Researcher: The target is the Mrr restriction system protein from Methanobrevibacter.

Target sequence: MVSDIIDYPSDNFFKLIIDLLVSMGYGGGRKQTQSNLKIMDNKTIFVEGIINEDILGLRKIYLKAIQSKDNISQDEIQDFMKKLNTCNAENGILITTSDFEINEFTKNNNIRLINGSELINLISEYGT

Starting nanobody, numbered sequentially along its chain: EVQLVESGGGLVQAGGSLRLSCVASGIIVEDNIMAWYRQPPGNERDWVATIIADSTGYADSVKGRFTVSRDNAKNTLYLQMNSLEPEDTATYYCWDTDNEIWGQGTLVTVSS

The predicted pose of the binder on its target:
Amino acid sequence: MVSDIIDYPSDNFFKLIIDLLVSMGYGGGRKQTQSNLKIMDNKTIFVEGIINEDILGLRKIYLKAIQSKDNISQDEIQDFMKKLNTCNAENGILITTSDFEINEFTKNNNIRLINGSELINLISEYGT
Amino acid sequence: EVQLVESGGGLVQAGGSLRLSCVASGIIVEDNIMAWYRQPPGNERDWVATIIADSTGYADSVKGRFTVSRDNAKNTLYLQMNSLEPEDTATYYCWDTDNEIWGQGTLVTVSS
């Protein structure tokens, strides 16, 4: 359940995200994926970084995965998009254990927003 | 066979410092998600800190006071604990998140 992931010890949340990305074919391998992600530890705990789209590493993805009970605000989504525009990546993936406060201004072809329900579905499909 | 052996625990007065060590065998610490947990007397084990590659994260109760690090040449994980409070009294455990292996624990007692 989504609530179970929110309550994970944070090291288990990090492992879950890394394992999921690798199972989906991202990052160019587990060791590379681990080395490209940083733990961020402010008001909320999250991982963030630039990972390879695939094993070849020619294309990059800006990834952020947040362990939070609170929905991700429109301002936080905009900050993510601003950072994507300034980093060495073509596309972004923003993951939360909760949900997003989305409006029409958040539509963007370059990002994928994954809420807690979708995260659970991905975990089920890719066997992590 | 994976083994994690903690050391460095002991009795310390409030405001003091201790450095815990966790020597690993059967794994390469640098390649794994490694963590410190603690178990206060009569309570459950609580997450304290995690290190992944070059990045670290901390529980709110220890932020700014504790630092996790590692020495890759010695295959050893460290926890530097500063400004210790009586509430930090616990058995501290090294944890390999990937292999799900606990160390034996090292007792830290902080006296007021």

Modeller: All structures and binding effects here are computed, not measured.

Researcher: Binder I33 rests against target K15, T56 grazes target I39, and D98 forms a salt bridge with target R30. What happens to binding with I33H+T56W+D98Q?

Modeller: It is predicted to get much weaker, with no reliable pose. Losing the charge pair may contribute, but the three mutations can't be separated. The starting design remains the template.

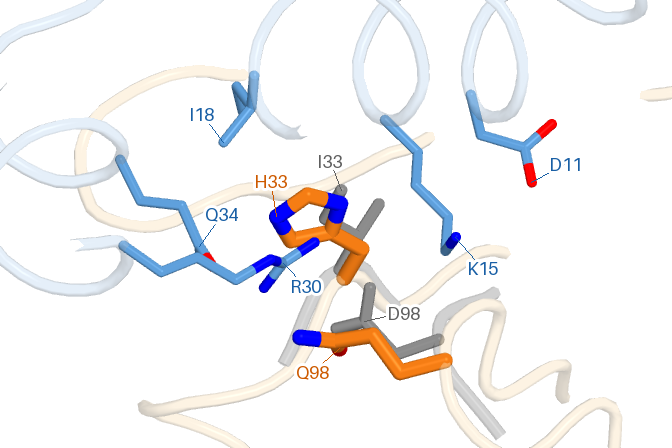
I33H and D98Q overlaid near target K15 and R30, with old side chains gray, new ones orange and target residues blue. Throughout, dashed lines are the polar contacts of just the one model drawn; only those that persist from model to model count as bonds in the text.

Researcher: Binder T97 hydrogen-bonds to target D11 and packs against D11 and K15. Does T97V weaken or strengthen binding?

Modeller: It sharply weakens predicted binding, leaving no dependable pose. Valine is about threonine's size but lacks its hydroxyl, so the bond to D11 probably matters.

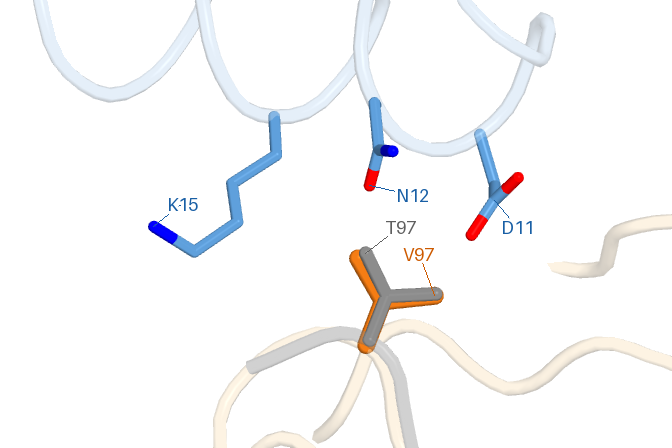
T97V overlaid near target D11, N12 and K15.

Researcher: Binder N32 brushes target Q34, S55 contacts target K38 and I39 and bonds to I39's backbone, and Y58's backbone bonds to target D41. Would dropping N32S+S55G+Y58F mean missing a better binder?

Modeller: Yes, it is predicted to bind better and becomes the template. G55 gives up serine's bond, while S32 and F58 keep the old contacts. Binder I52 loses target Q34, but T50 gains packing on target S10 and a bond to D11's backbone. The binder may settle differently, though this mutant alone can't apportion credit.

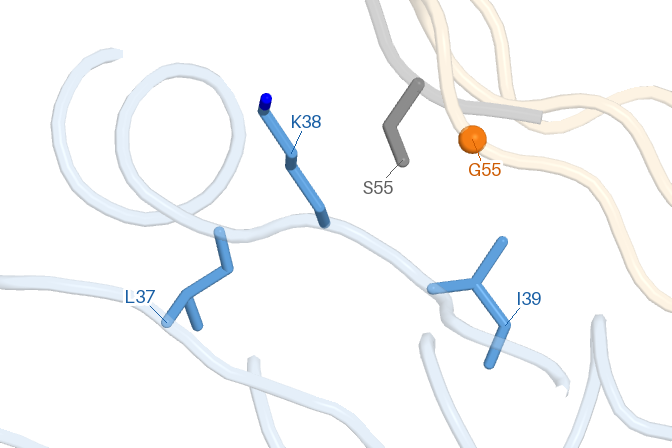
S55G beside target L37, K38 and I39.

Researcher: Binder S32 skims target Q34, G57 skims target S10, D41 and I45, and T97 bonds to target D11. Is S32T+G57K+T97Y likely to be harmful?

Modeller: Yes, the predicted loss is large, and the pose is uncertain. Tyrosine may be too bulky to reproduce threonine's bond, and lysine may crowd its neighbours.

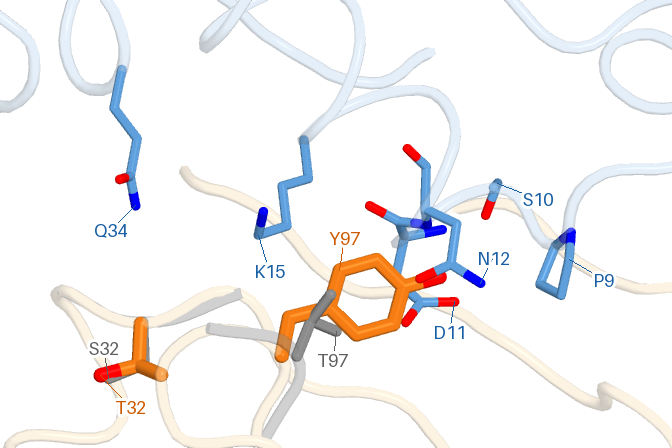
T97Y and S32T overlaid near target D11, K15 and Q34.

Researcher: The backbones of binder D31 and F58 bond to target Q34 and D41 respectively, and S32 grazes Q34. With D31E+S32N+F58Y, would the binder hold more firmly?

Modeller: No, far less firmly in the prediction. Those contacts persist, and binder E31 even adds packing and a salt bridge with target K31, so the contacts don't explain the loss.

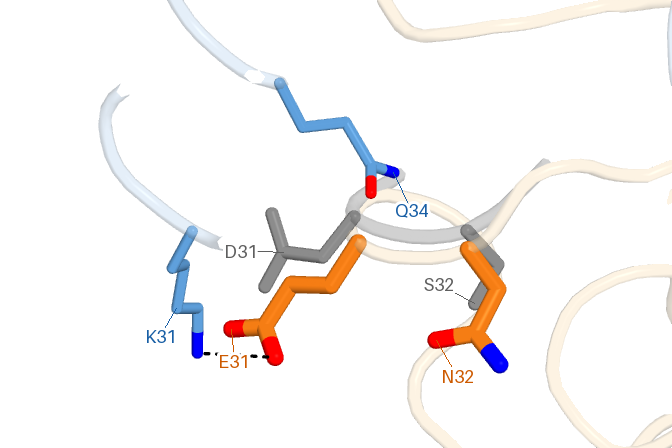
D31E and S32N beside target K31 and Q34.

Researcher: Binder I33 lies against target D11, F14 and K15, A35 against target D11, and I52 against target F14 and I39. What happens with I33L+A35P+I52A?

Modeller: Predicted binding falls steeply, and no trustworthy pose emerges. Alanine probably leaves a gap in the hydrophobic packing, while proline may distort the binder's strand.

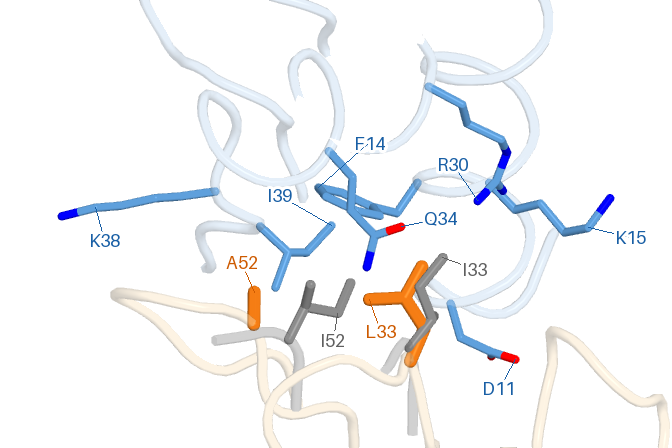
I33L and I52A overlaid near target F14, K15 and I39.

Researcher: Binder I33 covers that same patch, G55 brushes target I39, and F58's backbone bonds to target D41. Does I33W+G55W+F58E weaken or strengthen binding?

Modeller: It greatly weakens modelled binding, with the placement unresolved. Two tryptophans may not fit, and glutamate could repel target D41.

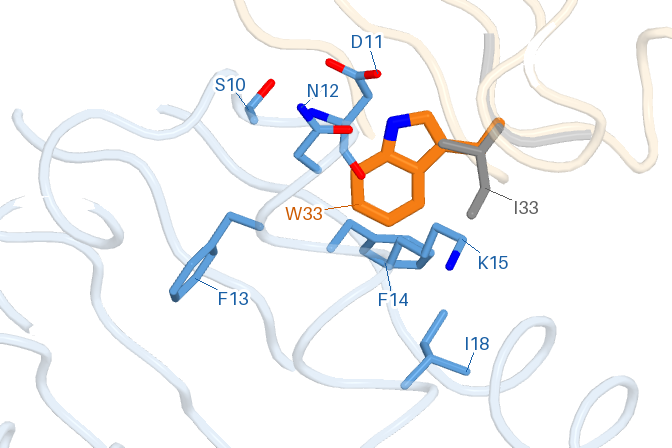
I33W overlaid near target D11, F14 and K15.

Researcher: Binder I52 contacts target F14 and I39, D54 forms a salt bridge with target K38, and T56 skims target I39, M40 and D41. Would I miss a better binder by dropping I52R+D54E+T56H?

Modeller: No, predicted binding declines sharply. There is no reliable pose, but arginine would put a charge against a hydrophobic patch, a plausible cost.

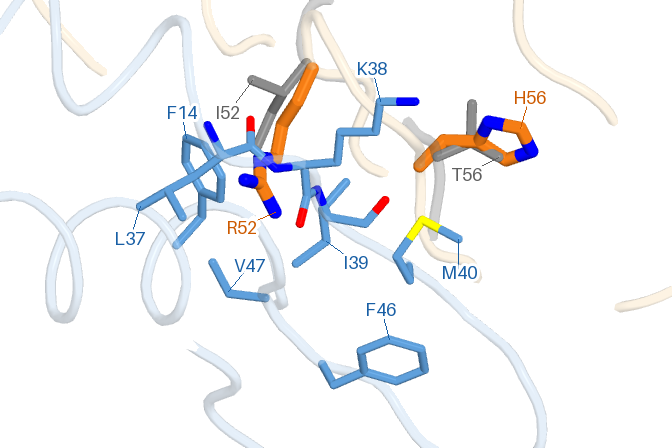
I52R and T56H overlaid near target F14, I39 and M40.

Researcher: Binder S32 and T56 touch the target only lightly, while T97 bonds to target D11. Is S32R+T56L+T97Y likely to hurt?

Modeller: Yes, badly, according to the prediction, which yields no convincing pose. The second appearance of T97Y points toward the lost D11 bond, though other mutations accompany it both times.

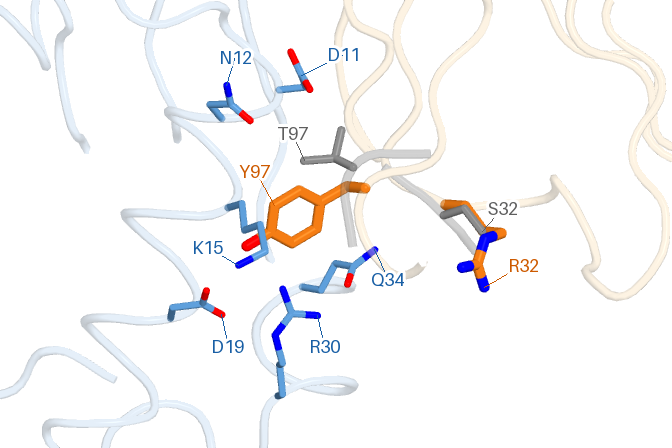
T97Y and S32R overlaid near target D11, K15 and Q34.

Researcher: Binder F58 bonds to target D41 through its backbone. With F58Y alone, would the hold be firmer?

Modeller: No, it is expected to be far weaker. The backbone bond survives, so the contacts don't explain why the added hydroxyl hurts. This reversal does suggest that F58 contributes to the template's advantage, and could account for the loss with D31E+S32N+F58Y.

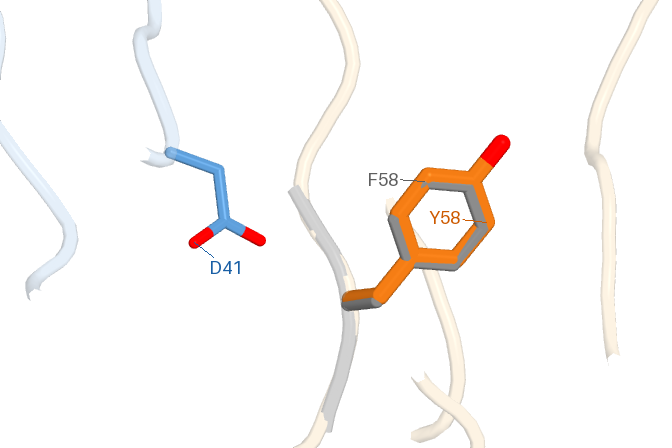
F58Y beside target D41.

Researcher: Binder D31's backbone bonds to target Q34, T56 grazes target I39 through D41, and T97 bonds to target D11. What happens if we go with D31K+T56D+T97E?

Modeller: Computed binding gets much weaker, without a clear pose. The new carboxylates would lie near target D41 and D11, so repulsion is a likely factor.

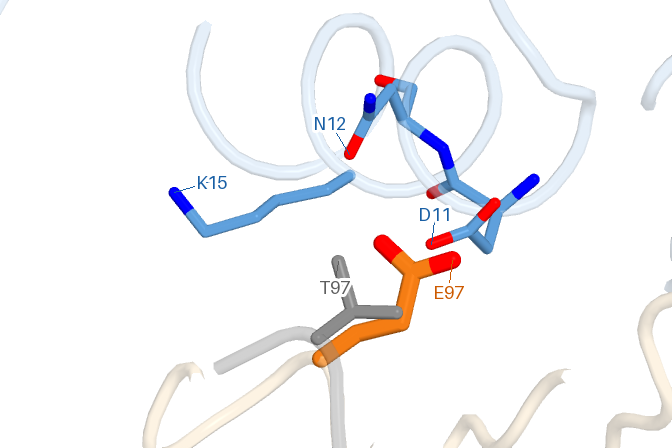
T97E overlaid near target D11, N12 and K15.

Researcher: Binder A35 and T97 both meet target D11, and I52 meets target F14 and I39. Does A35H+I52F+T97N weaken or strengthen binding?

Modeller: It is predicted to weaken it severely, leaving the new contacts uncertain. All three side chains grow, which may overcrowd the interface, particularly around target D11.

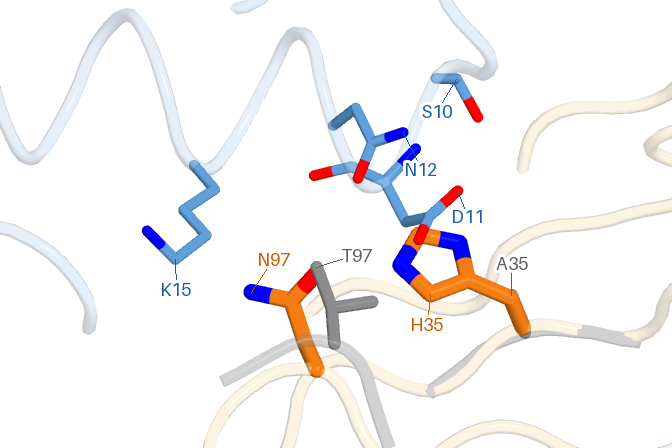
T97N and A35H overlaid near target S10, D11 and K15.

Researcher: I'm tempted to drop I52W, which changes only the binder isoleucine against target F14 and I39. Would I miss an improvement?

Modeller: No, modelled binding is far worse, with no credible pose. Tryptophan is hydrophobic too, so size and shape probably matter here.

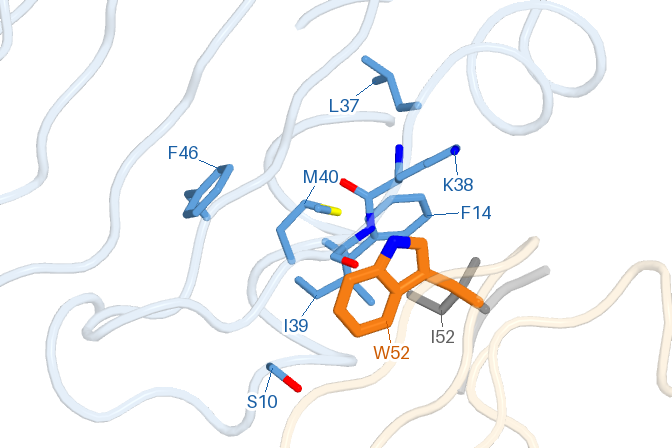
I52W overlaid near target F14 and I39.

Researcher: Binder G55 only just reaches target I39. Is G55S likely to be harmful?

Modeller: Yes, a large loss is predicted, and the pose becomes unreliable. Serine bonds to the target in the starting design, so its effect may depend on its surroundings. This template may need glycine's small size or backbone freedom.

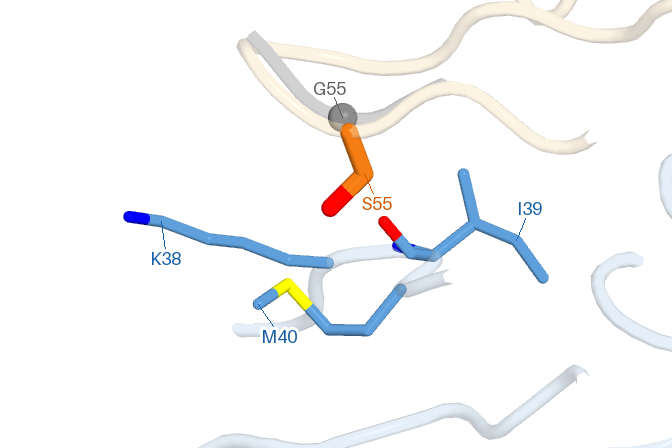
G55S overlaid near target K38, I39 and M40.

Researcher: Binder G57 lightly touches target S10, D41 and I45. With G57A, would the binder hold on more firmly?

Modeller: Yes, more firmly in the prediction, and this mutant becomes the template. A57 packs against target D41 and I45, and binder W47 gains packing on I45. The added methyl probably fills a small gap.

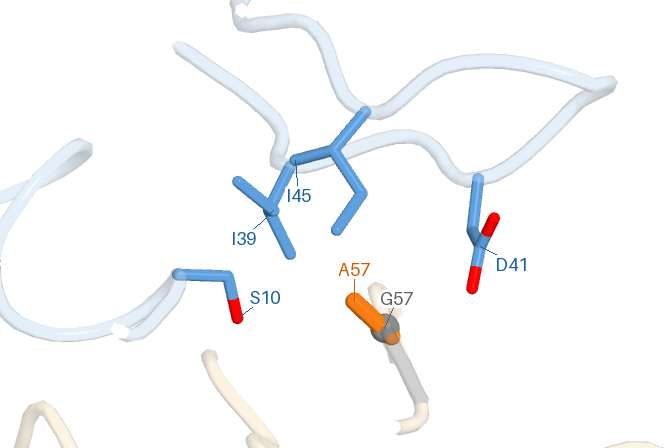
G57A beside target S10, D41 and I45.

Researcher: Binder T50 packs against target S10 and D11, bonding to S10 and to D11's backbone. Binder D54 now grazes target K38, and F58's backbone bonds to target D41. What happens with T50Y+D54N+F58Y?

Modeller: Predicted binding drops heavily, with no dependable pose. Tyrosine probably can't fit threonine's space, but F58Y is already unfavorable alone in the previous template.

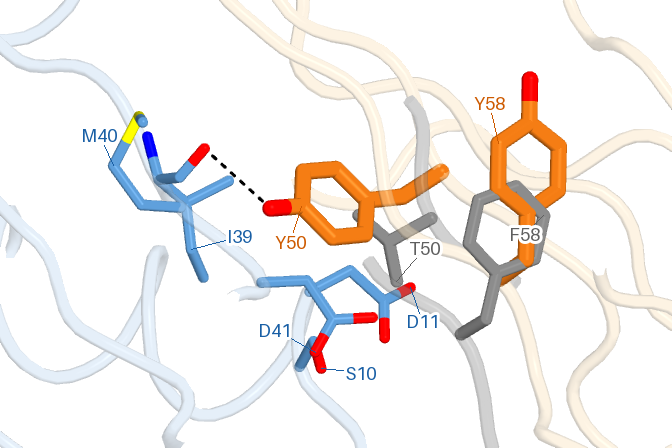
T50Y and F58Y near target S10, D11 and D41.

Researcher: Binder T50 and T97 bond to the target's S10–D11 stretch, and F58's backbone to target D41. Does T50Q+F58K+T97H weaken or strengthen binding?

Modeller: It weakens computed binding greatly, and the pose is unresolved. Replacing both short hydroxyl side chains plausibly disrupts the bonds around D11, though F58K may contribute.

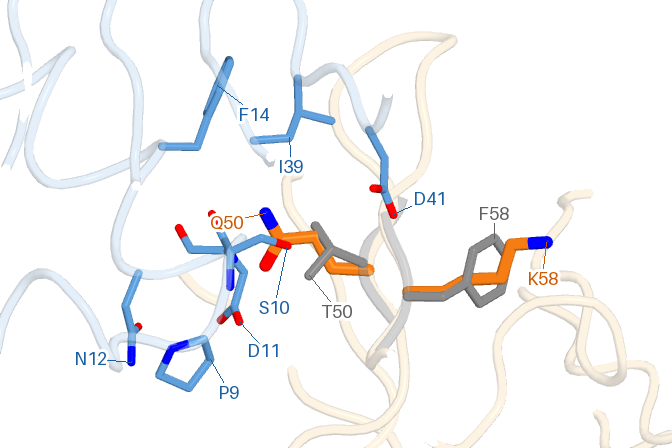
T50Q and F58K overlaid near target S10, D11 and D41.

Researcher: Which design comes out best overall?

Modeller: The one carrying N32S+S55G+G57A+Y58F, which has a confidently modelled interface and is predicted to bind far better than the start.

Its sequence: EVQLVESGGGLVQAGGSLRLSCVASGIIVEDSIMAWYRQPPGNERDWVATIIADGTAFADSVKGRFTVSRDNAKNTLYLQMNSLEPEDTATYYCWDTDNEIWGQGTLVTVSS

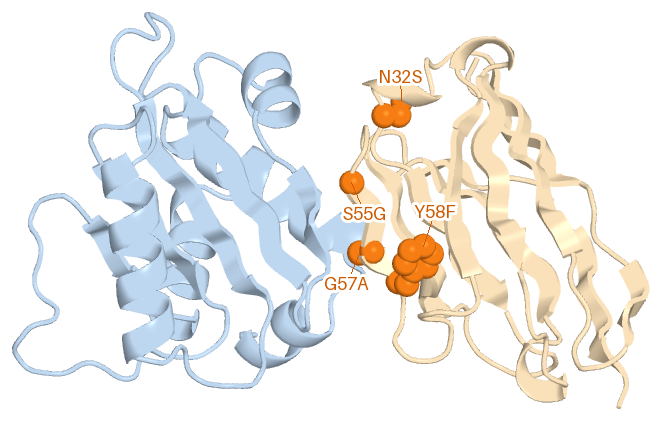
The final complex, with the target pale blue, the binder pale orange and mutated side chains as orange spheres.

Researcher: What does this target want from a binder?

Modeller: The predictions favor surrounding target D11 with hydrogen bonds, here from binder Y37, T50, W95 and T97; the clearest evidence is for T97's hydroxyl. Binder I33 and I52 supply medium-sized hydrophobic side chains against target F14, while binder K63 and D98 pair with target D41 and R30 respectively. Along the target's strands, the predictions favor glycine at binder position 55, alanine at 57 and phenylalanine at 58.

They argue against valine at 97, tryptophan at 52, and restoring S55 or Y58. Added bulk or negative charge near target D11 also looks unfavorable, though that evidence comes from combined mutations.